Scientist: The target is RNA 2',3'-cyclic phosphodiesterase from an unclassified Chloroflexota bacterium: MRLFIAIPLPSDVAASAFAALPDLAGLRRVEPELMHLTLAFLGSTPDDRLDAVIAAVRSAADGHAAFDIELDHAGRFPKSGPPRVAWLGMSAGADDASALATAVRDALVARSIAFDEKPFRAHVTLGRVREKATTKEARAIATALDAVRMSPLRFTADAVHVIESHVSSKGPRYTSRAAVPLSVGGKRVGGSPGDDHRARDDRRSVPRPPRA

The starting minibinder is: SGELQALLAEFLRRHQEGLPKMSPDERKEFLEAWNEAKKEYANDPAGMEDAFRDLLEQMEDMVNGQ

Structure prediction before any mutation:
Amino acid sequence: MRLFIAIPLPSDVAASAFAALPDLAGLRRVEPELMHLTLAFLGSTPDDRLDAVIAAVRSAADGHAAFDIELDHAGRFPKSGPPRVAWLGMSAGADDASALATAVRDALVARSIAFDEKPFRAHVTLGRVREKATTKEARAIATALDAVRMSPLRFTADAVHVIESHVSSKGPRYTSRAAVPLSVGGKRVGGSPGDDHRARDDRRSVPRPPRA
Amino acid sequence: SGELQALLAEFLRRHQEGLPKMSPDERKEFLEAWNEAKKEYANDPAGMEDAFRDLLEQMEDMVNGQ
């Protein structure tokens, strides 16, 4: 199975993030219901390791409180030359996201679960430049990203999902295999705070339109 | 159809020989999606080519992380 560990965007925030860029020739956009902050990318993972992956996420989440994210600027990878990836970045919540990603990755290492060890960079992917995109199209995408002006998009990261990804003729499909609540912060009651956020059945396997 | 076969052959070479390997189940899922696109765009050769290129890019994204 193909797995990644992420914080999905709430639907209203995802809709606003989608509206940050127009449709551009050569840009393959991420549908709002698929937008997320990736904490760890596992890729191809044996099916019998799923319970160990969920246990790693539970272990990491137990030590971390829910936190606020502000998506407040657009960027691209690479930073110079033709862009390949368009994204939204954050100032508020970046350190909390990095600490949580580190905890998740350390818990995966402790369980001998493989993941992509590229440095964590807190971002939400908006789209990817198509392989067939022309130089003119890629330049237009870069110009559009440089011109983005946005009010901050705010949401609370309150759960970490273990997400299975699928290839589809109508775009990628995501199935949440677990939703692990983060701790409720700020409440001191003589013990560990109760977990007020519960895992939810996520059936937002929504196909991408044939043309975005 | 020669162009579409070349696209499939290139994908299988890239992901089997030079990039993180697809599992047998992942290959099956991709080939099922490929056949669905072939059926959907049977009367639209340009749309079929675009759909196949999108499937190849979709696999690259899933293999290489978001």
């Amino acid at each position: 199975m193909r797995l990644f560990i992420a914080i999905p965007l709430p639907s209203d925030v995802a809709a606003s993030a989608f509206a940050a860029l127009p449709d551009l020739a050569g840009l393959r956009r991420v549908e709002p219901e698929l937008m997320h902050l990736t904490l760890a990318f596992l890729g191809s993972t044996p099916d019998d390791r799923l319970d160990a992956v969920i246990a790693a996420v539970r272990s990491a989440a137990d030590g971390h409180a829910a936190f606020d994210i502000e998506l407040d600027h657009a960027g691209r990878f690479p930073k110079s030359g033709p862009p390949r990836v368009a994204w939204l970045g954050m100032s508020a919540g970046a350190d909390d996201a990095s600490a949580l990603a580190t905890a998740v990755r350390d818990a995966l290492v402790a369980r001998s679960i493989a993941f992509d060890e590229k440095p964590f960079r807190a971002h939400v992917t908006l789209g990817r430049v198509r392989e067939k995109a022309t130089t003119k199209e890629a330049r237009a995408i870069a110009t559009a990203l440089d011109a983005v002006r946005m009010s901050p998009l705010r949401f609370t990261a309150d759960a970490v999902h273990v997400i299975e990804s699928h290839v589809s003729s109508k775009g990628p499909r995501y199935t949440s295999r677990a939703a692990v609540p983060l701790s409720v912060g700020g409440k001191r009651v003589g013990g560990s705070p109760g977990d007020d956020h519960r895992a939810r059945d996520d059936r937002r396997s929504v196909p991408r339109p044939p043309r975005a | 159809s020669g162009e579409l076969q070349a696209l499939l052959a290139e994908f299988l070479r890239r992901h089997q020989e030079g990039l993180p390997k697809m599992s047998p189940d992942e290959r099956k899922e991709f080939l099922e999606a490929w056949n669905e696109a072939k059926k959907e765009y049977a009367n639209d050769p340009a749309g079929m080519e675009d759909a196949f290129r999108d499937l190849l890019e979709q696999m690259e994204d899933m293999v290489n992380g978001q």

All structures and effects here are computed predictions, with no binding measured. What happens when the binder takes Glu36 to Leu, Met62 to Phe and Val63 to Leu?

Colleague: Predicted binding holds level, so the start remains the parent, the design we build on. In helix 3, Phe62 keeps methionine's contacts with target Arg2, Ser165 and Val167, trades His166 for Pro172, and adds a backbone hydrogen bond to Arg2. Binder position 63 stays peripheral, while Leu36 in helix 2 gives up a hydrogen bond to target Ser169.

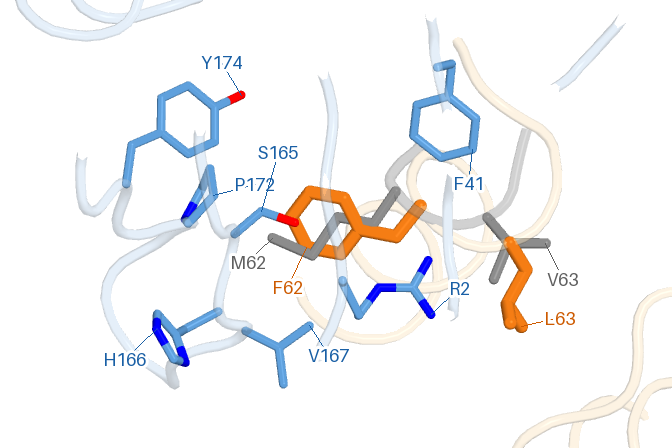
Met62 to Phe and Val63 to Leu, with old side chains gray, new ones orange, and target residues including Arg2, Phe41 and Val167 blue. In every panel, a dashed line is a polar contact in that particular model; the description keeps to bonds found in a majority of the models.

Scientist: What about Glu57 to Asp, in helix 3?

Colleague: No real change in binding is expected, and the parent stays. Although one carbon shorter, aspartate still forms salt bridges with target Arg28 and Arg130.

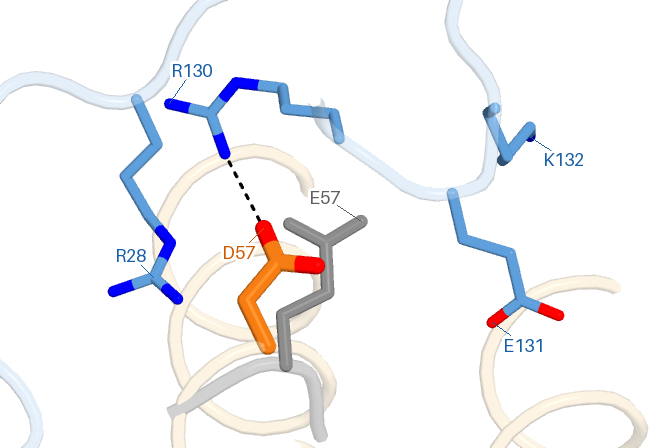
Glu57 to Asp beside target Arg28 and Arg130.

Scientist: And Leu12 to Tyr, Glu40 to Lys and Gln66 to Tyr together?

Colleague: They leave predicted binding about the same and are dropped. At the binder's tail, Tyr66 keeps the backbone hydrogen bond to target Arg128 and lays its ring against Phe77, Val85 and Lys118. Lys40 loses glutamate's salt bridge to target Lys170, and neither residue at binder position 12 makes a lasting contact. A gain and a loss may cancel, or neither may matter much.

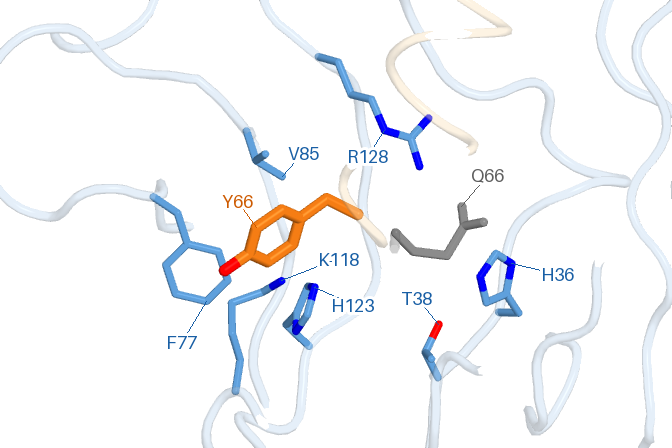
Gln66 to Tyr among target Phe77, Val85, Lys118 and Arg128.

Scientist: How do Glu26 to Ile, Asn64 to Met and Gln66 to Arg fare?

Colleague: Modelled binding hardly moves, so the parent is unchanged. Ile26 in helix 2 still rests on target Arg2, but cannot keep glutamate's salt bridge to it or the hydrogen bond to Ser44. Met64 adds a backbone hydrogen bond to target Lys118. Arg66 reaches target Phe77, while bringing its positive charge near Lys118 and Arg121.

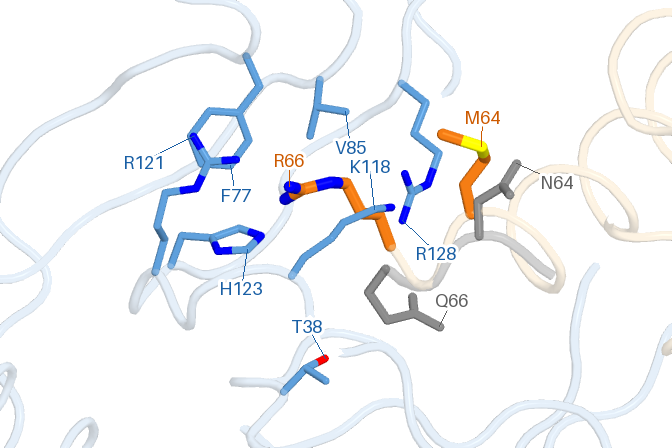
Gln66 to Arg and Asn64 to Met with target Phe77, Lys118, Arg121 and Arg128.

Scientist: What does Asp54 to Tyr do, in helix 3?

Colleague: It is predicted to boost binding, and this becomes the parent. Aspartate only grazes target Arg28 and Arg130, whereas tyrosine lies against Arg28 and the loop residues Lys170, Gly171 and Pro172. Covering that loop plausibly helps, though other contacts change too. Binder Asp50 gains salt bridges to both arginines and Leu55 meets target Ser169, while binder Glu26 loses its salt bridge to target Arg2.

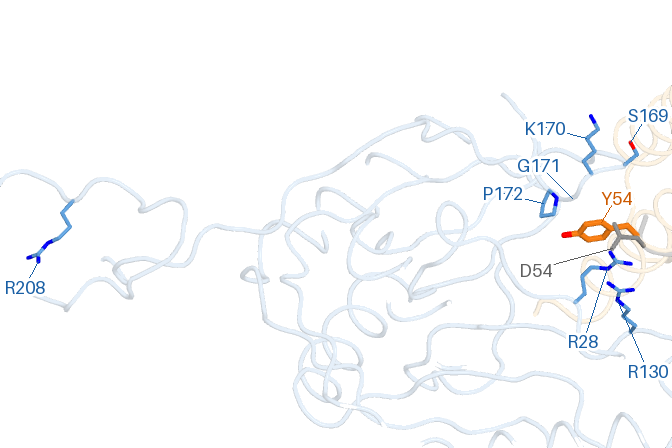
Asp54 to Tyr with target Arg28, Lys170, Gly171 and Pro172.

Scientist: With Tyr54 in place, what about Glu29 to Leu in helix 2?

Colleague: That mutation is predicted to diminish binding, so Glu29 stays. Glutamate sits against target His166 and Val167 and hydrogen bonds to the Val167 backbone. Leucine's side chain cannot make that bond and finds no stable contact, which suggests a polar anchor is lost. The salt bridges from binder Asp50 also disappear.

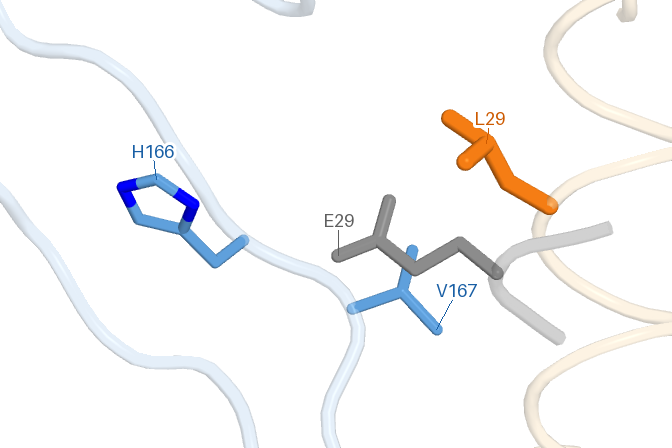
Glu29 to Leu beside target His166 and Val167.

Scientist: And Glu26 to Ala?

Colleague: Binding is predicted to be much the same, and the parent keeps Glu26. Alanine gives up the contact with target Ser44 and only brushes Arg2. The binder shifts, gaining a hydrogen bond from its Tyr41 to target Lys170 while its Phe30 leaves target Val167. As in the round with isoleucine, this glutamate looks dispensable.

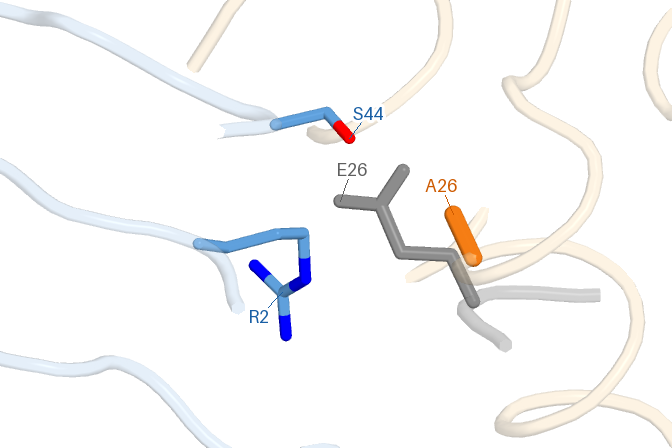
Glu26 to Ala near target Arg2 and Ser44.

Scientist: What comes of combining Tyr54 to Thr, Glu57 to Asp and Met62 to Ile?

Colleague: The trio is predicted to boost binding greatly, and all three pass into the new parent. The smaller Thr54 sits against target Ser169 and Lys170, giving up tyrosine's wider reach. Asp57 pairs with both target Arg28 and Arg130, where the outgoing parent's glutamate pairs only with Arg28. Ile62 touches target Arg2, as methionine does.

The binder also repositions. Its Ser23 hydrogen bonds to target Ser44, its Glu26 regains the salt bridge to target Arg2, and its Gln58 meets target Val167, while its Asp50 loses both salt bridges. The compact side chains may let helix 3 seat better, but no single mutation can take the credit, and Asp57 alone was neutral in the starting design.

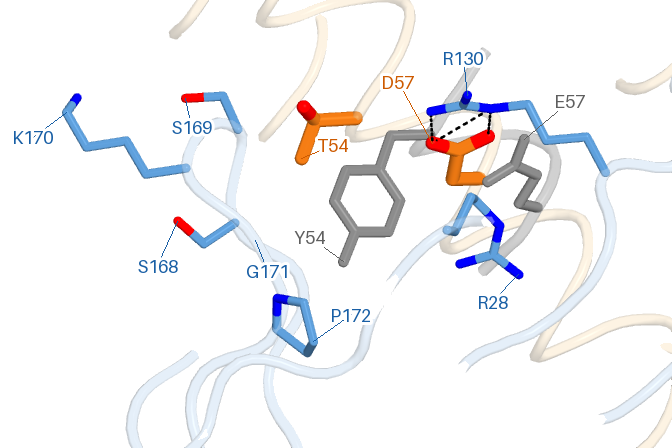
Tyr54 to Thr and Glu57 to Asp with target Arg28, Arg130, Ser169 and Lys170.

Scientist: From there, how about Asp57 to Tyr with Gln58 to Met?

Colleague: Predicted binding diminishes, and neither is kept. Tyr57 contacts target Arg28 and Arg130 and hydrogen bonds to the latter, but without a charge it forfeits both salt bridges. Met58 preserves the packing against target Val167, Gly171 and Pro172, yet lacks the amide that bonds to the Ser168 backbone. Either polar loss could be responsible.

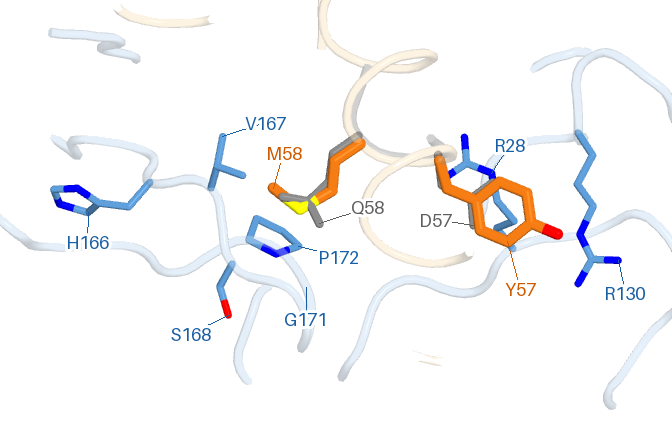
Asp57 to Tyr and Gln58 to Met with target Arg28, Arg130, Val167 and Ser168.

Scientist: What about Ser23 to Ala, in the loop before helix 2?

Colleague: A boost in binding is predicted, and Ala23 joins the parent. Serine's hydrogen bond to target Ser44 goes, and alanine scarcely reaches that residue. However, binder Asp25 now hydrogen bonds to target Ser44 and the Met1 backbone, and binder Glu26 settles against Ser44. Removing the hydroxyl may free that site for better partners, apparently outweighing a lost salt bridge from binder Arg14 to target Glu131.

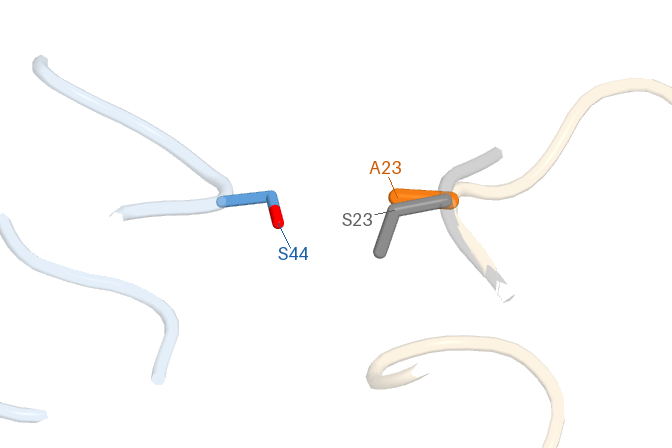
Ser23 to Ala beside target Ser44.

Scientist: And Thr54 to Leu?

Colleague: Expected binding stays level, so Thr54 remains. Leucine keeps the contact with target Lys170 but not Ser169. Threonine's hydroxyl therefore seems inessential, and extra hydrophobic bulk brings no evident benefit.

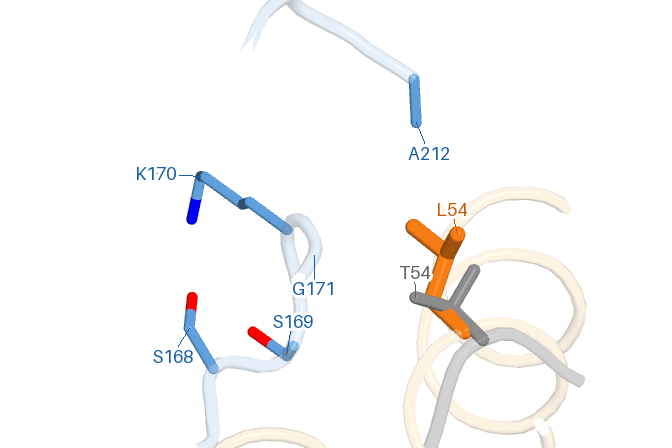
Thr54 to Leu along target Ser168, Ser169, Lys170 and Gly171.

Scientist: What does Glu40 to Gln do, in helix 2?

Colleague: It is neutral for predicted binding and is not carried forward. Removing the charge ends the salt bridge to target Lys170, leaving no persistent contact. That fits the earlier round with lysine here, and suggests the pair contributes little, as is common for salt bridges exposed to water.

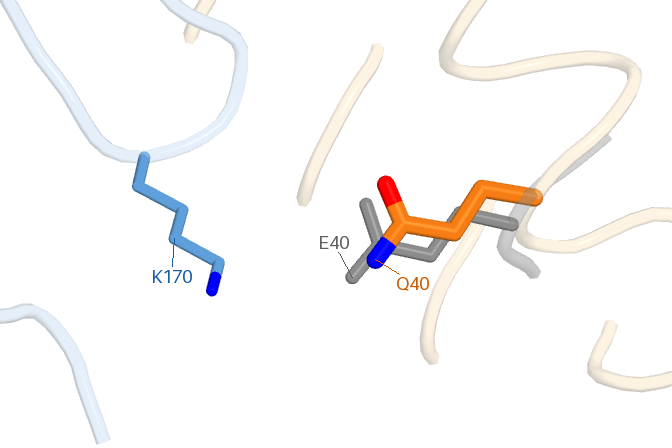
Glu40 to Gln near target Lys170.

Scientist: How about Leu12 to Glu, in helix 1?

Colleague: The prediction is for similar binding, so the parent stands. Neither side chain holds a contact with the target, which may be why this position tolerates such different chemistry.

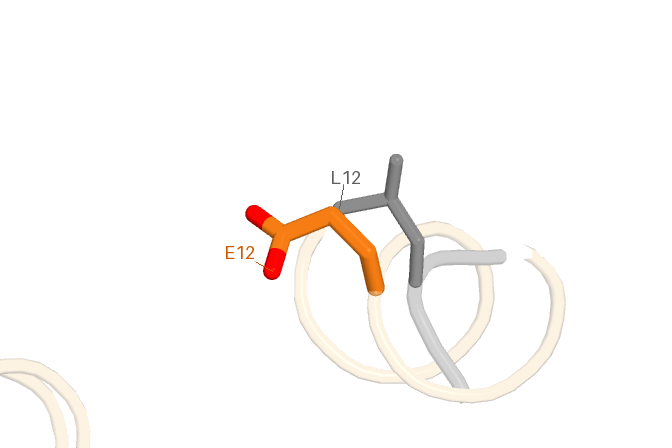
Leu12 to Glu, with no target residue close enough to be drawn.

Scientist: And Ile62 to Phe?

Colleague: Phenylalanine is predicted to diminish binding, so Ile62 stays. The ring keeps the contact with target Arg2 and adds Val167, but binder Glu29 comes away from target His166, and binder Leu55 from target Ser168. Its bulk may disturb the neighboring fit. Phe62 showed no net cost in the first round, but there it replaced methionine alongside other mutations, so the effect probably depends on context.

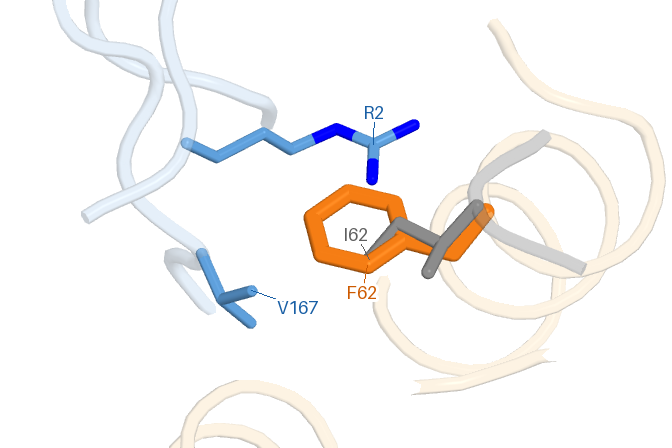
Ile62 to Phe with target Arg2 and Val167.

Scientist: What happens with His15 to Met in helix 1 and Phe52 to Leu in helix 3?

Colleague: Together they are predicted to boost binding, and both are kept. Neither position makes a lasting target contact before or after, so direct contacts do not explain the result. Elsewhere, binder Ala33, Thr54 and Gln66 gain packing against target Val167, Gly171 and Arg128, respectively, while binder Leu55 leaves target Ser168. The helices may settle differently against one another, but the two mutations' roles cannot be separated.

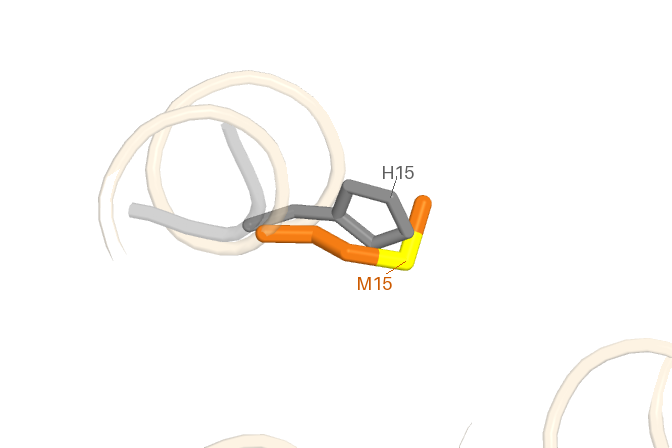
His15 to Met, with no target residue near enough to be shown.

Scientist: Which design comes out best overall?

Colleague: That one, with predicted binding far above the start. It carries His15 to Met, Ser23 to Ala, Phe52 to Leu, Asp54 to Thr, Glu57 to Asp and Met62 to Ile: SGELQALLAEFLRRMQEGLPKMAPDERKEFLEAWNEAKKEYANDPAGMEDALRTLLDQMEDIVNGQ

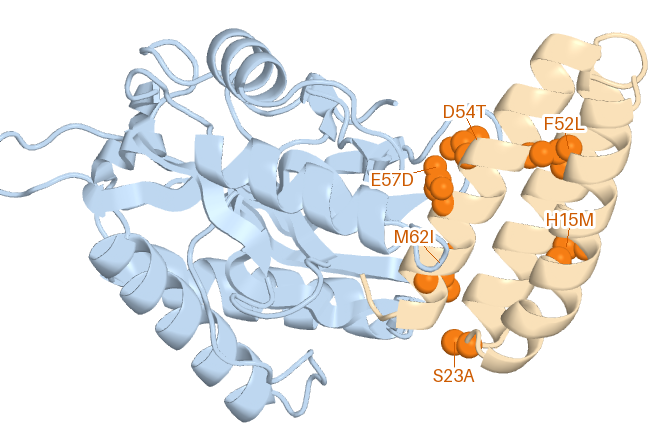
The whole final complex, with the target pale blue, the binder pale orange and side chains that differ from the start as orange spheres.

Scientist: So what does this target want from a binder?

Colleague: The predictions favor helices 2 and 3 fitting closely against the target loop from Val167 to Pro172, with polar side chains bonding to its backbone. Binder Glu29 does this at target Val167, and binder Gln58 at target Ser168, though Gln58 was never changed alone. They also favor acids facing the target's arginines: in the final model, binder Asp57, Glu60 and Asp61 pair with Arg130, Arg84 and Arg28, respectively, although positions 60 and 61 were not varied.

Elsewhere on the binder, they favor an uncharged residue at 54 that reaches the target loop, isoleucine over phenylalanine at 62, alanine over serine at 23, and Met15 with Leu52 away from the contact surface. Positions 12, 26 and 40 appear tolerant in the parents where they were changed. The changes to avoid are leucine at 29, phenylalanine in place of Ile62, and trading both the charge at 57 and the amide at 58 for more hydrophobic side chains.